# A nanobody against geranylgeranyl pyrophosphate synthase

The target is geranylgeranyl pyrophosphate synthase from Bacillales: MNNIVEVAIPEWFENDELVALSTIVDKQDAAVGVLLAGDNLDKQRSYLPVVRVYLITLQNGKYEFAKEVSAFSFNSKEEAVRFTTKFSNYSTIELFVDLFKEQINIAI

The starting nanobody, numbered sequentially like the target, is: DVQLQASGGGSVQAGGSLRLSCVASQNVSSFNQLGWYRQVPGSQRERVALIFQGNAQYAGSVEGRFTISRDNAKNSIYLQMNNLKPEDSAVYYCRASDFTIYWGQGTQVTVSS

The two are predicted to dock like this:
């Protein structure tokens, strides 16, 4: 809703059956953004639902996938959805800070 | 449960046009991604077009000839196919996703030379 940006969705993303959940672009530094993706949210594979965090970078007016920077497993789709919706108004810096905290908490 | 109903396929001669429609059972504005795919028997489905965050992307083989669009008031996704070629013959499927991936049943497009 708030971060309407043009992102080139690569074919491997869809071939891996990932779904794009949201994009977050820093208004003060639009060169870098984040895309949150759902993986196995309906539990059709043997692993838990995952939210994957991709760094995206602006290339010639369009964001391109750069790398996966983190991934979080959840016990249910509903928990994964709640996780992704809390970031809807974040800046990129706020998002990375909170993701770092969540990664520490999940690992502990 | 979300349902997608694709229609508008048919037979045309090369150079002709067709418009495919896909009606969703829920508001199409609630999906994060909308798309059209096609499959020839014995091959994997290939992406033809998608809309993500209001921006369209196309396979190179159809760029400039095909246009994907949506009509939120009609809960519909369209694929306008112009200057059709025999290699465009396939079963066409619409796809939508929010937190789940949904597929429509296919509609056959046959382009004769």
């Amino acid at each position: 809703m708030n971060n309407i940006v043009e992102v080139a969705i690569p074919e491997w993303f869809e071939n891996d059956e990932l779904v794009a959940l949201s994009t977050i672009v820093d208004k003060q530094d639009a060169a870098v953004g984040v895309l949150l993706a759902g993986d196995n949210l309906d539990k059709q594979r043997s692993y838990l639902p995952v939210v994957r965090v991709y760094l995206i970078t602006l290339q010639n007016g369009k964001y391109e996938f750069a790398k996966e920077v983190s991934a979080f497993s959840f016990n249910s789709k509903e928990e994964a959805v709640r996780f992704t919706t809390k970031f809807s108004n974040y800046s990129t810096i706020e998002l990375f800070v909170d993701l770092f905290k969540e990664q520490i908490n999940i690992a502990i | 449960d979300v349902q997608l109903q694709a229609s508008g396929g048919g037979s045309v001669q090369a150079g002709g046009s067709l418009r495919l429609s896909c009606v969703a059972s829920q508001n199409v504005s609630s999906f994060n991604q909308l798309g059209w795919y096609r499959q020839v028997p014995g091959s994997q489905r290939e992406r033809v077009a998608l809309i993500f965050q209001g921006n369209a992307q196309y396979a190179g083989s159809v760029e400039g000839r095909f246009t994907i669009s949506r009509d939120n008031a009609k809960n519909s996704i369209y694929l306008q196919m112009n200057n059709l070629k025999p290699e465009d013959s396939a079963v066409y499927y619409c796809r939508a996703s929010d937190f789940t991936i949904y597929w429509g049943q296919g509609t056959q497009v046959t382009v004769s030379s």

Every structure and binding outcome here comes from prediction, and none from measurement.

## CDR3 and CDR1

What should we expect from R95E in the binder's CDR3? Probably much weaker binding. R95 only grazes the target's E14 and L18, yet with glutamate there the complex cannot be modelled reliably. A negative charge beside the target's E14 plausibly brings repulsion where arginine offered attraction.

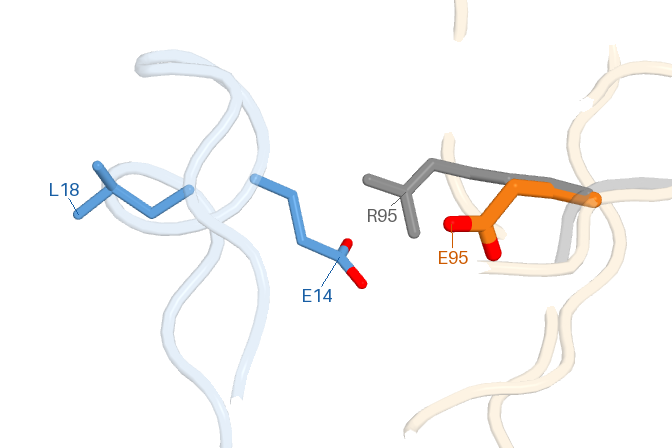
R95E overlaid on the parent pose near target E14 and L18, with the old side chain gray, the new one orange and target residues blue. Only one of the repeated predictions is pictured each time, with dashes for its possible hydrogen bonds; the description keeps to bonds found in a majority of the models.

Could N32A and D98S together cost the binder some grip? Yes, the predicted grip loosens greatly, and no dependable pose emerges. N32 in CDR1 hydrogen-bonds to the backbone of target A20, while D98 merely brushes target V19, A20 and L21. Alanine cannot make that side-chain bond, but either substitution could be responsible.

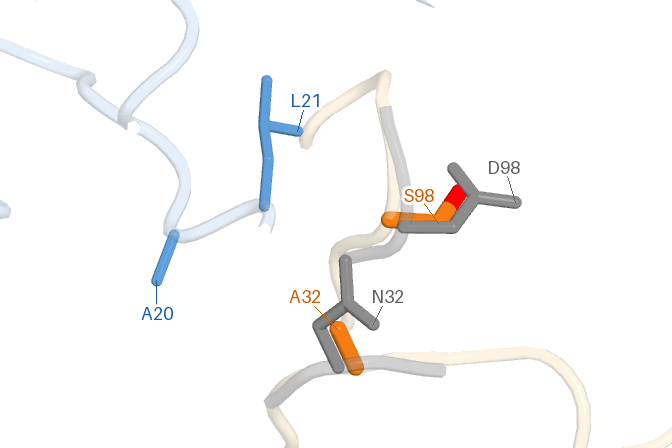
N32A and D98S beside target A20 and L21.

Suppose we introduce F99E. What happens to binding? It probably weakens. The CDR3 phenylalanine rests against target L21, L41, K77 and V81, and the variant has no trustworthy pose. This mostly greasy patch seems to suit a ring better than a carboxylate, despite the nearby lysine.

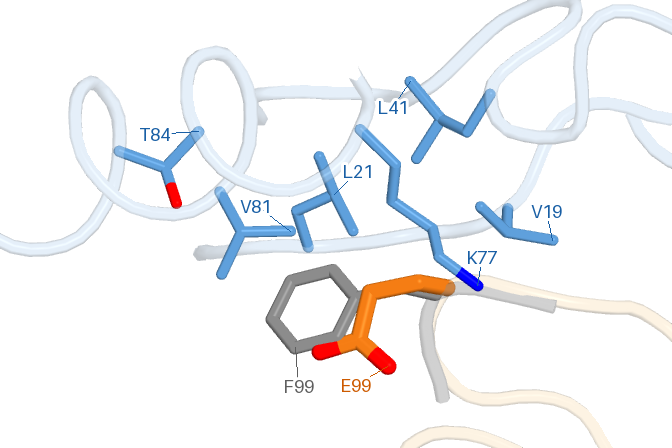
F99E among target L21, L41, K77 and V81.

True or false: N32R costs the binder some binding. False; it is predicted to gain, and R32 enters the parent sequence, the design on which subsequent steps build. Asparagine bonds to the backbone of target A20, whereas arginine bonds to the backbone of target L21 and also lies against that residue. Its length apparently lets it combine a hydrogen bond with packing.

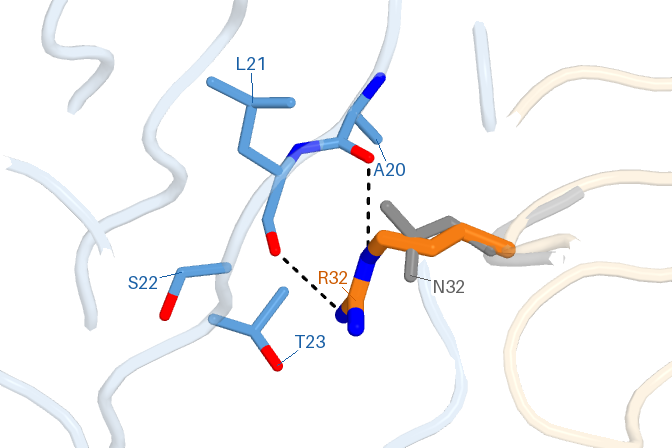
N32R alongside target A20, L21, S22 and T23.

Would Q33F, next door in CDR1, hurt the binder's grip? Yes, the model predicts a severe loss and finds no convincing pose. Glutamine hydrogen-bonds to target E14. Phenylalanine gives up that bond and, perhaps more importantly, puts a rigid, bulky ring where a flexible chain fits.

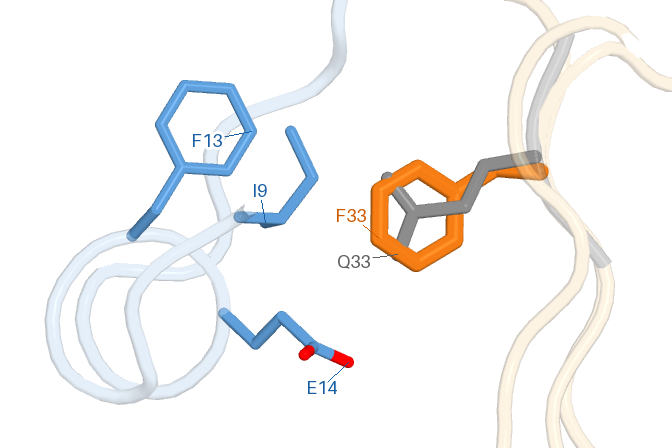
Q33F near target I9, F13 and E14.

Does a variant with R32N and S97P bind better or worse than the parent sequence? Far worse, by prediction, with its placement uncertain. The first substitution undoes arginine's hold on target L21, and the second replaces a serine touching target V19. Since the starting design docks with N32, proline may be adding harm by constraining CDR3.

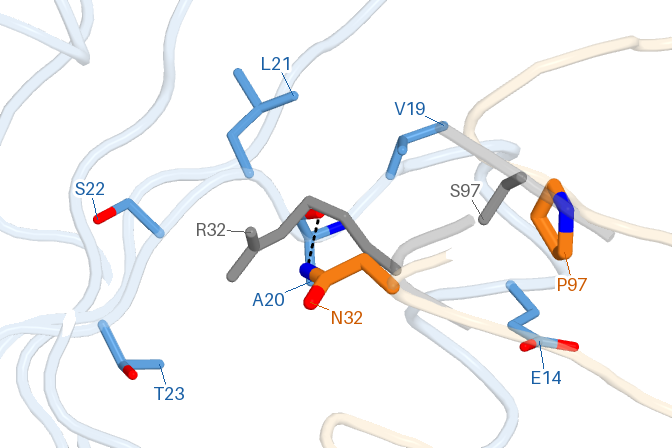
R32N and S97P near target V19, A20 and L21.

## CDR2 and CDR3

What is the likely result of Q57L with D98G? Sharply diminished predicted binding, without a reliable pose. Q57 in CDR2 lies against target A8 and I9 and hydrogen-bonds to the I9 backbone, which a leucine side chain cannot do. D98 makes little contact, but glycine could slacken CDR3, so the blame stays unassigned.

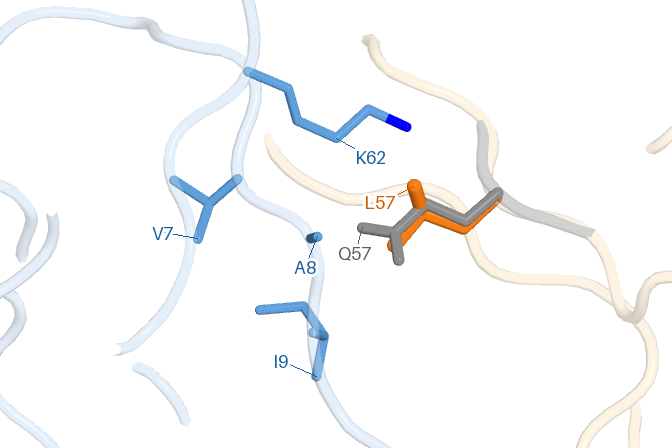
Q57L overlaid on the parent pose beside target V7, A8 and I9.

Could F99Y loosen the binder's hold? No, the predicted hold tightens, and Y99 joins the parent sequence. Both rings pack against target L21, L41 and V81. Tyrosine keeps the aromatic surface that glutamate lacks, although the unchanged contacts do not explain why its hydroxyl helps.

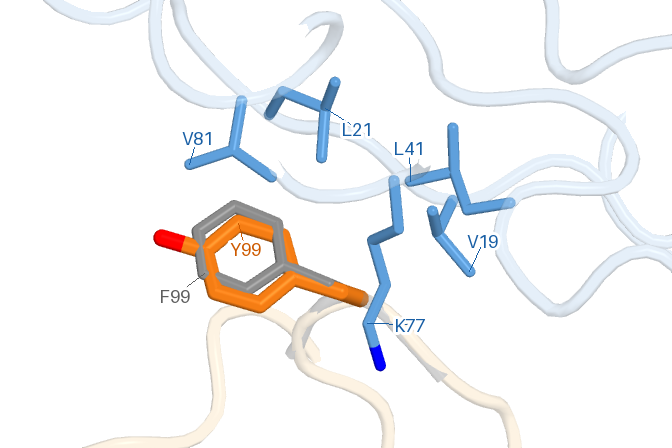
F99Y among target L21, L41, K77 and V81.

Suppose Q57R and S97D arrive together. What then? Binding is expected to fall steeply, and the model settles on no clear pose. In the current parent sequence, Q57 bonds to the backbone of target V7 and I9 and touches A8, while S97 just skims target V19. Arginine may fit that backbone poorly, or aspartate may be unwelcome beside a valine; this step cannot tell us which.

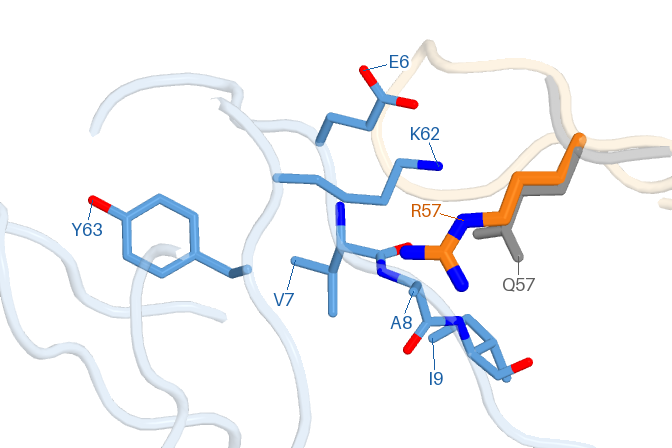
Q57R overlaid on the parent pose near target V7, A8, I9 and K62.

True or false: T100N with I101V in CDR3 sacrifices binding. True, and the predicted loss is large. N100 still touches target D42 but lacks threonine's hydrogen bond to it. V101, a carbon smaller than isoleucine, scarcely reaches target E17 and V19, against which I101 packs. Thinner packing is a plausible cause, though neither substitution is tested alone.

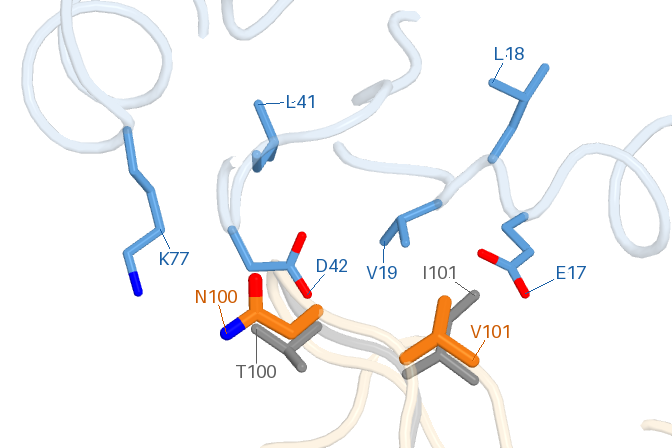
T100N and I101V near target E17, V19 and D42.

## CDR2 and the target's N-terminal stretch

Would L50Y hurt the binder's grip? Yes, it is predicted to weaken binding. Tyrosine keeps leucine's packing on target I9 and adds a hydrogen bond to that residue's backbone. Meanwhile, binder Q57 loses its bonds to the target's V7 and I9 backbone and its contact with A8. The larger ring seems to gain its bond by displacing a useful neighbor.

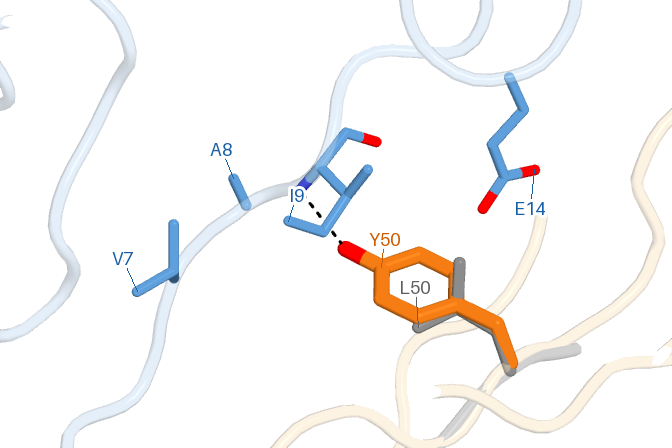
L50Y beside target V7, A8, I9 and E14.

Is a variant carrying F52H and N55D a better or worse binder? Much worse in the model, which cannot place it with confidence. F52 nestles among target V7, I9, A20 and L35, and N55 touches target E6. Histidine brings polarity into a hydrophobic cluster, and aspartate sets like charges side by side. Either could do the damage.

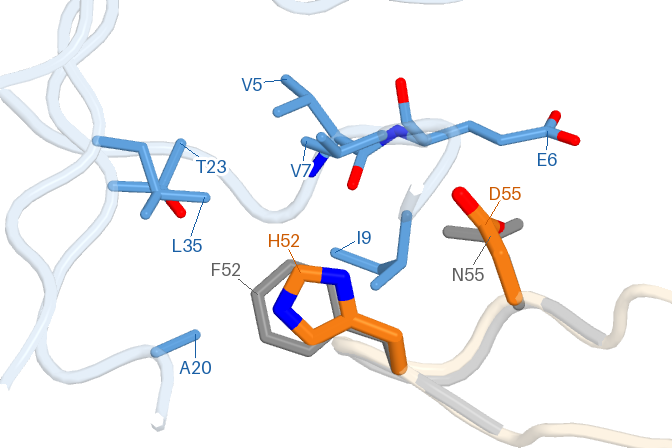
F52H and N55D overlaid on the parent pose near target E6, V7, I9, A20 and L35.

What do we expect from A56L? Probably a large drop in binding. Neither alanine nor leucine makes lasting contact with the target, so direct contacts offer no explanation. Nearby, binder Q53 loses its hydrogen bond to target T23 and binder Q57 its bond to target V7, although new bonds form elsewhere. The extra bulk may shift CDR2.

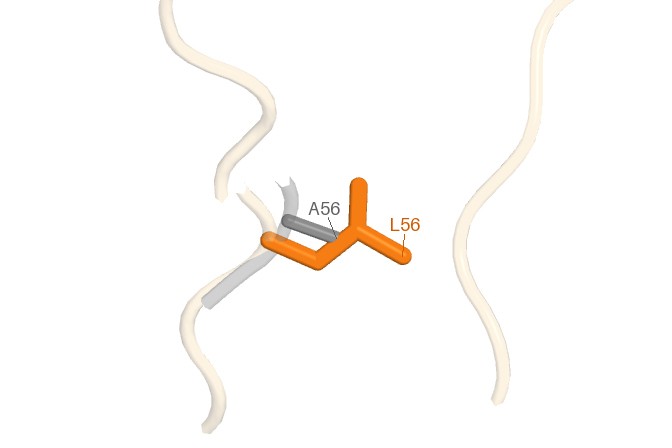
A56L, with no target residue close enough to be drawn.

## The loops around target E14, V19 and E6

Could R32M with S97Y cost some grip? Yes, the computed grip loosens. M32 keeps arginine's packing on target L21 but loses the backbone hydrogen bond. Y97 leans on target V19 and L21, far more contact than serine makes, while binder Q33 loses its bond to target E14 and binder F52 leaves target L35. The added packing apparently fails to repay these losses.

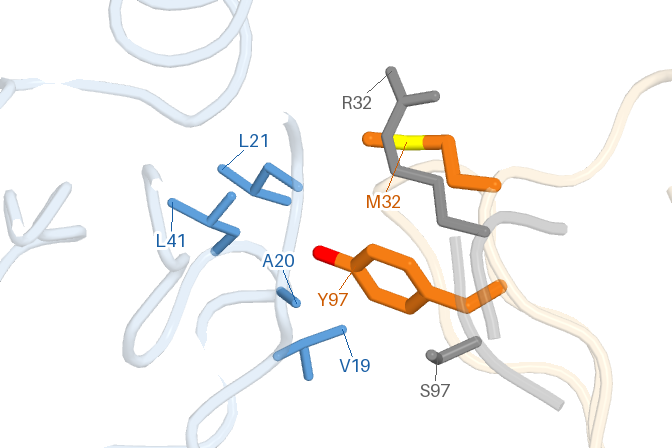
R32M and S97Y near target V19, A20, L21 and L41.

Suppose we make Q33M and T100G. How does binding respond? It likely improves, and both substitutions enter the parent sequence. M33 trades glutamine's hydrogen bond to target E14 for packing against target I9, F13 and E14. G100 surrenders threonine's bond to target D42 and only brushes D42 and V19, while binder R32 gains a bond to the backbone of target A20.

Flexible methionine may fit where rigid phenylalanine does not, but glycine could also help CDR3 settle, so the credit belongs to the pair. Evidently neither lost hydrogen bond is indispensable.

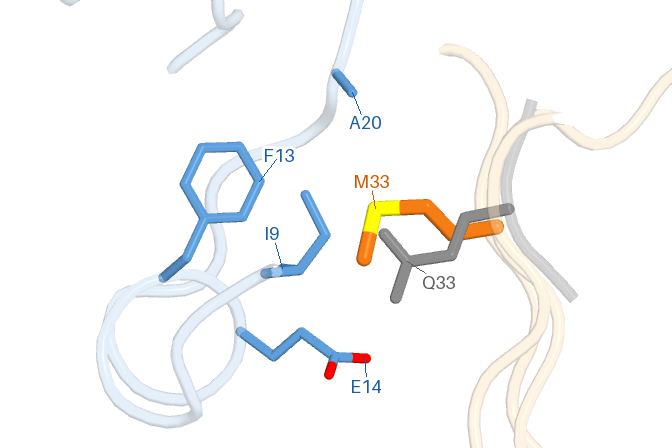
Q33M among target I9, F13, E14 and A20.

True or false: N55R with I101M costs binding. True; the predicted cost is heavy. R55 keeps asparagine's contact with target E6 and adds a salt bridge, and M101 packs on target E17 and V19 as isoleucine does. However, binder Q53 loses its contact with target I4 and its bond to the V5 backbone, and binder R32 loses its bond to target A20. These losses may outweigh the new charge pair.

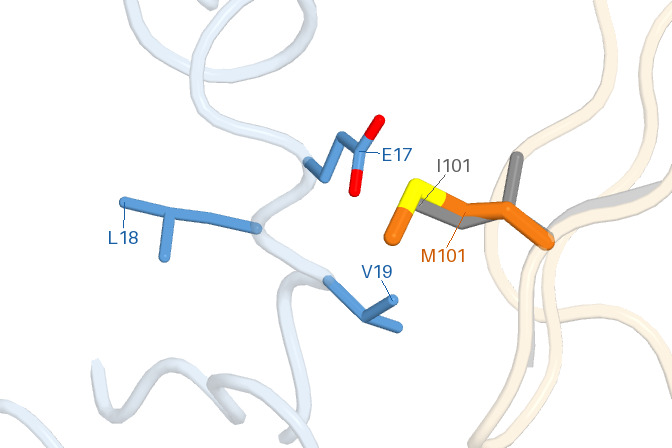
I101M beside target E17, L18 and V19.

## What the target asks of a binder

The best design overall carries N32R, Q33M, F99Y and T100G. It has a confidently modelled interface and is predicted to bind far better than the starting nanobody.

Its sequence is: DVQLQASGGGSVQAGGSLRLSCVASQNVSSFRMLGWYRQVPGSQRERVALIFQGNAQYAGSVEGRFTISRDNAKNSIYLQMNNLKPEDSAVYYCRASDYGIYWGQGTQVTVSS

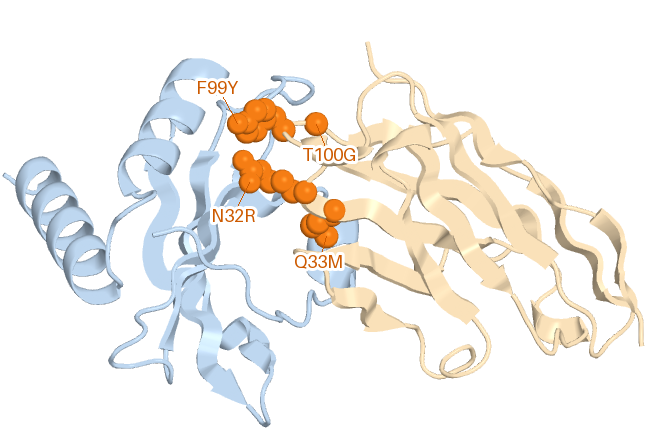
The final complex, with the target pale blue, the binder pale orange and side chains that differ from the start as orange spheres.

The predictions favor hydrophobic side chains on two target patches. Around target I9, the binder uses L50, a flexible M33 and an aromatic F52, which also reaches target V7, A20 and L35. On target L21, L41 and V81, it does best with tyrosine at binder position 99, while binder I101 covers neighboring E17 and V19.

Polar side chains secure the target's exposed backbone: binder R32 bonds to A20 and L21, binder Q53 to V5, and binder Q57 to I9. Target E14 draws salt bridges from binder R47 and R95 and a hydrogen bond from binder Y37. Glycine is accommodated at binder position 100, at least alongside M33.

The predictions disfavor glutamate at binder positions 95 and 99, rings at 33 and 50, and leucine at 56. Changes at 52, 55, 57, 97, 98 and 101 appear only in losing pairs, so caution there is less firmly grounded. Above all, they disfavor new contacts that come at the expense of those their neighbors already make.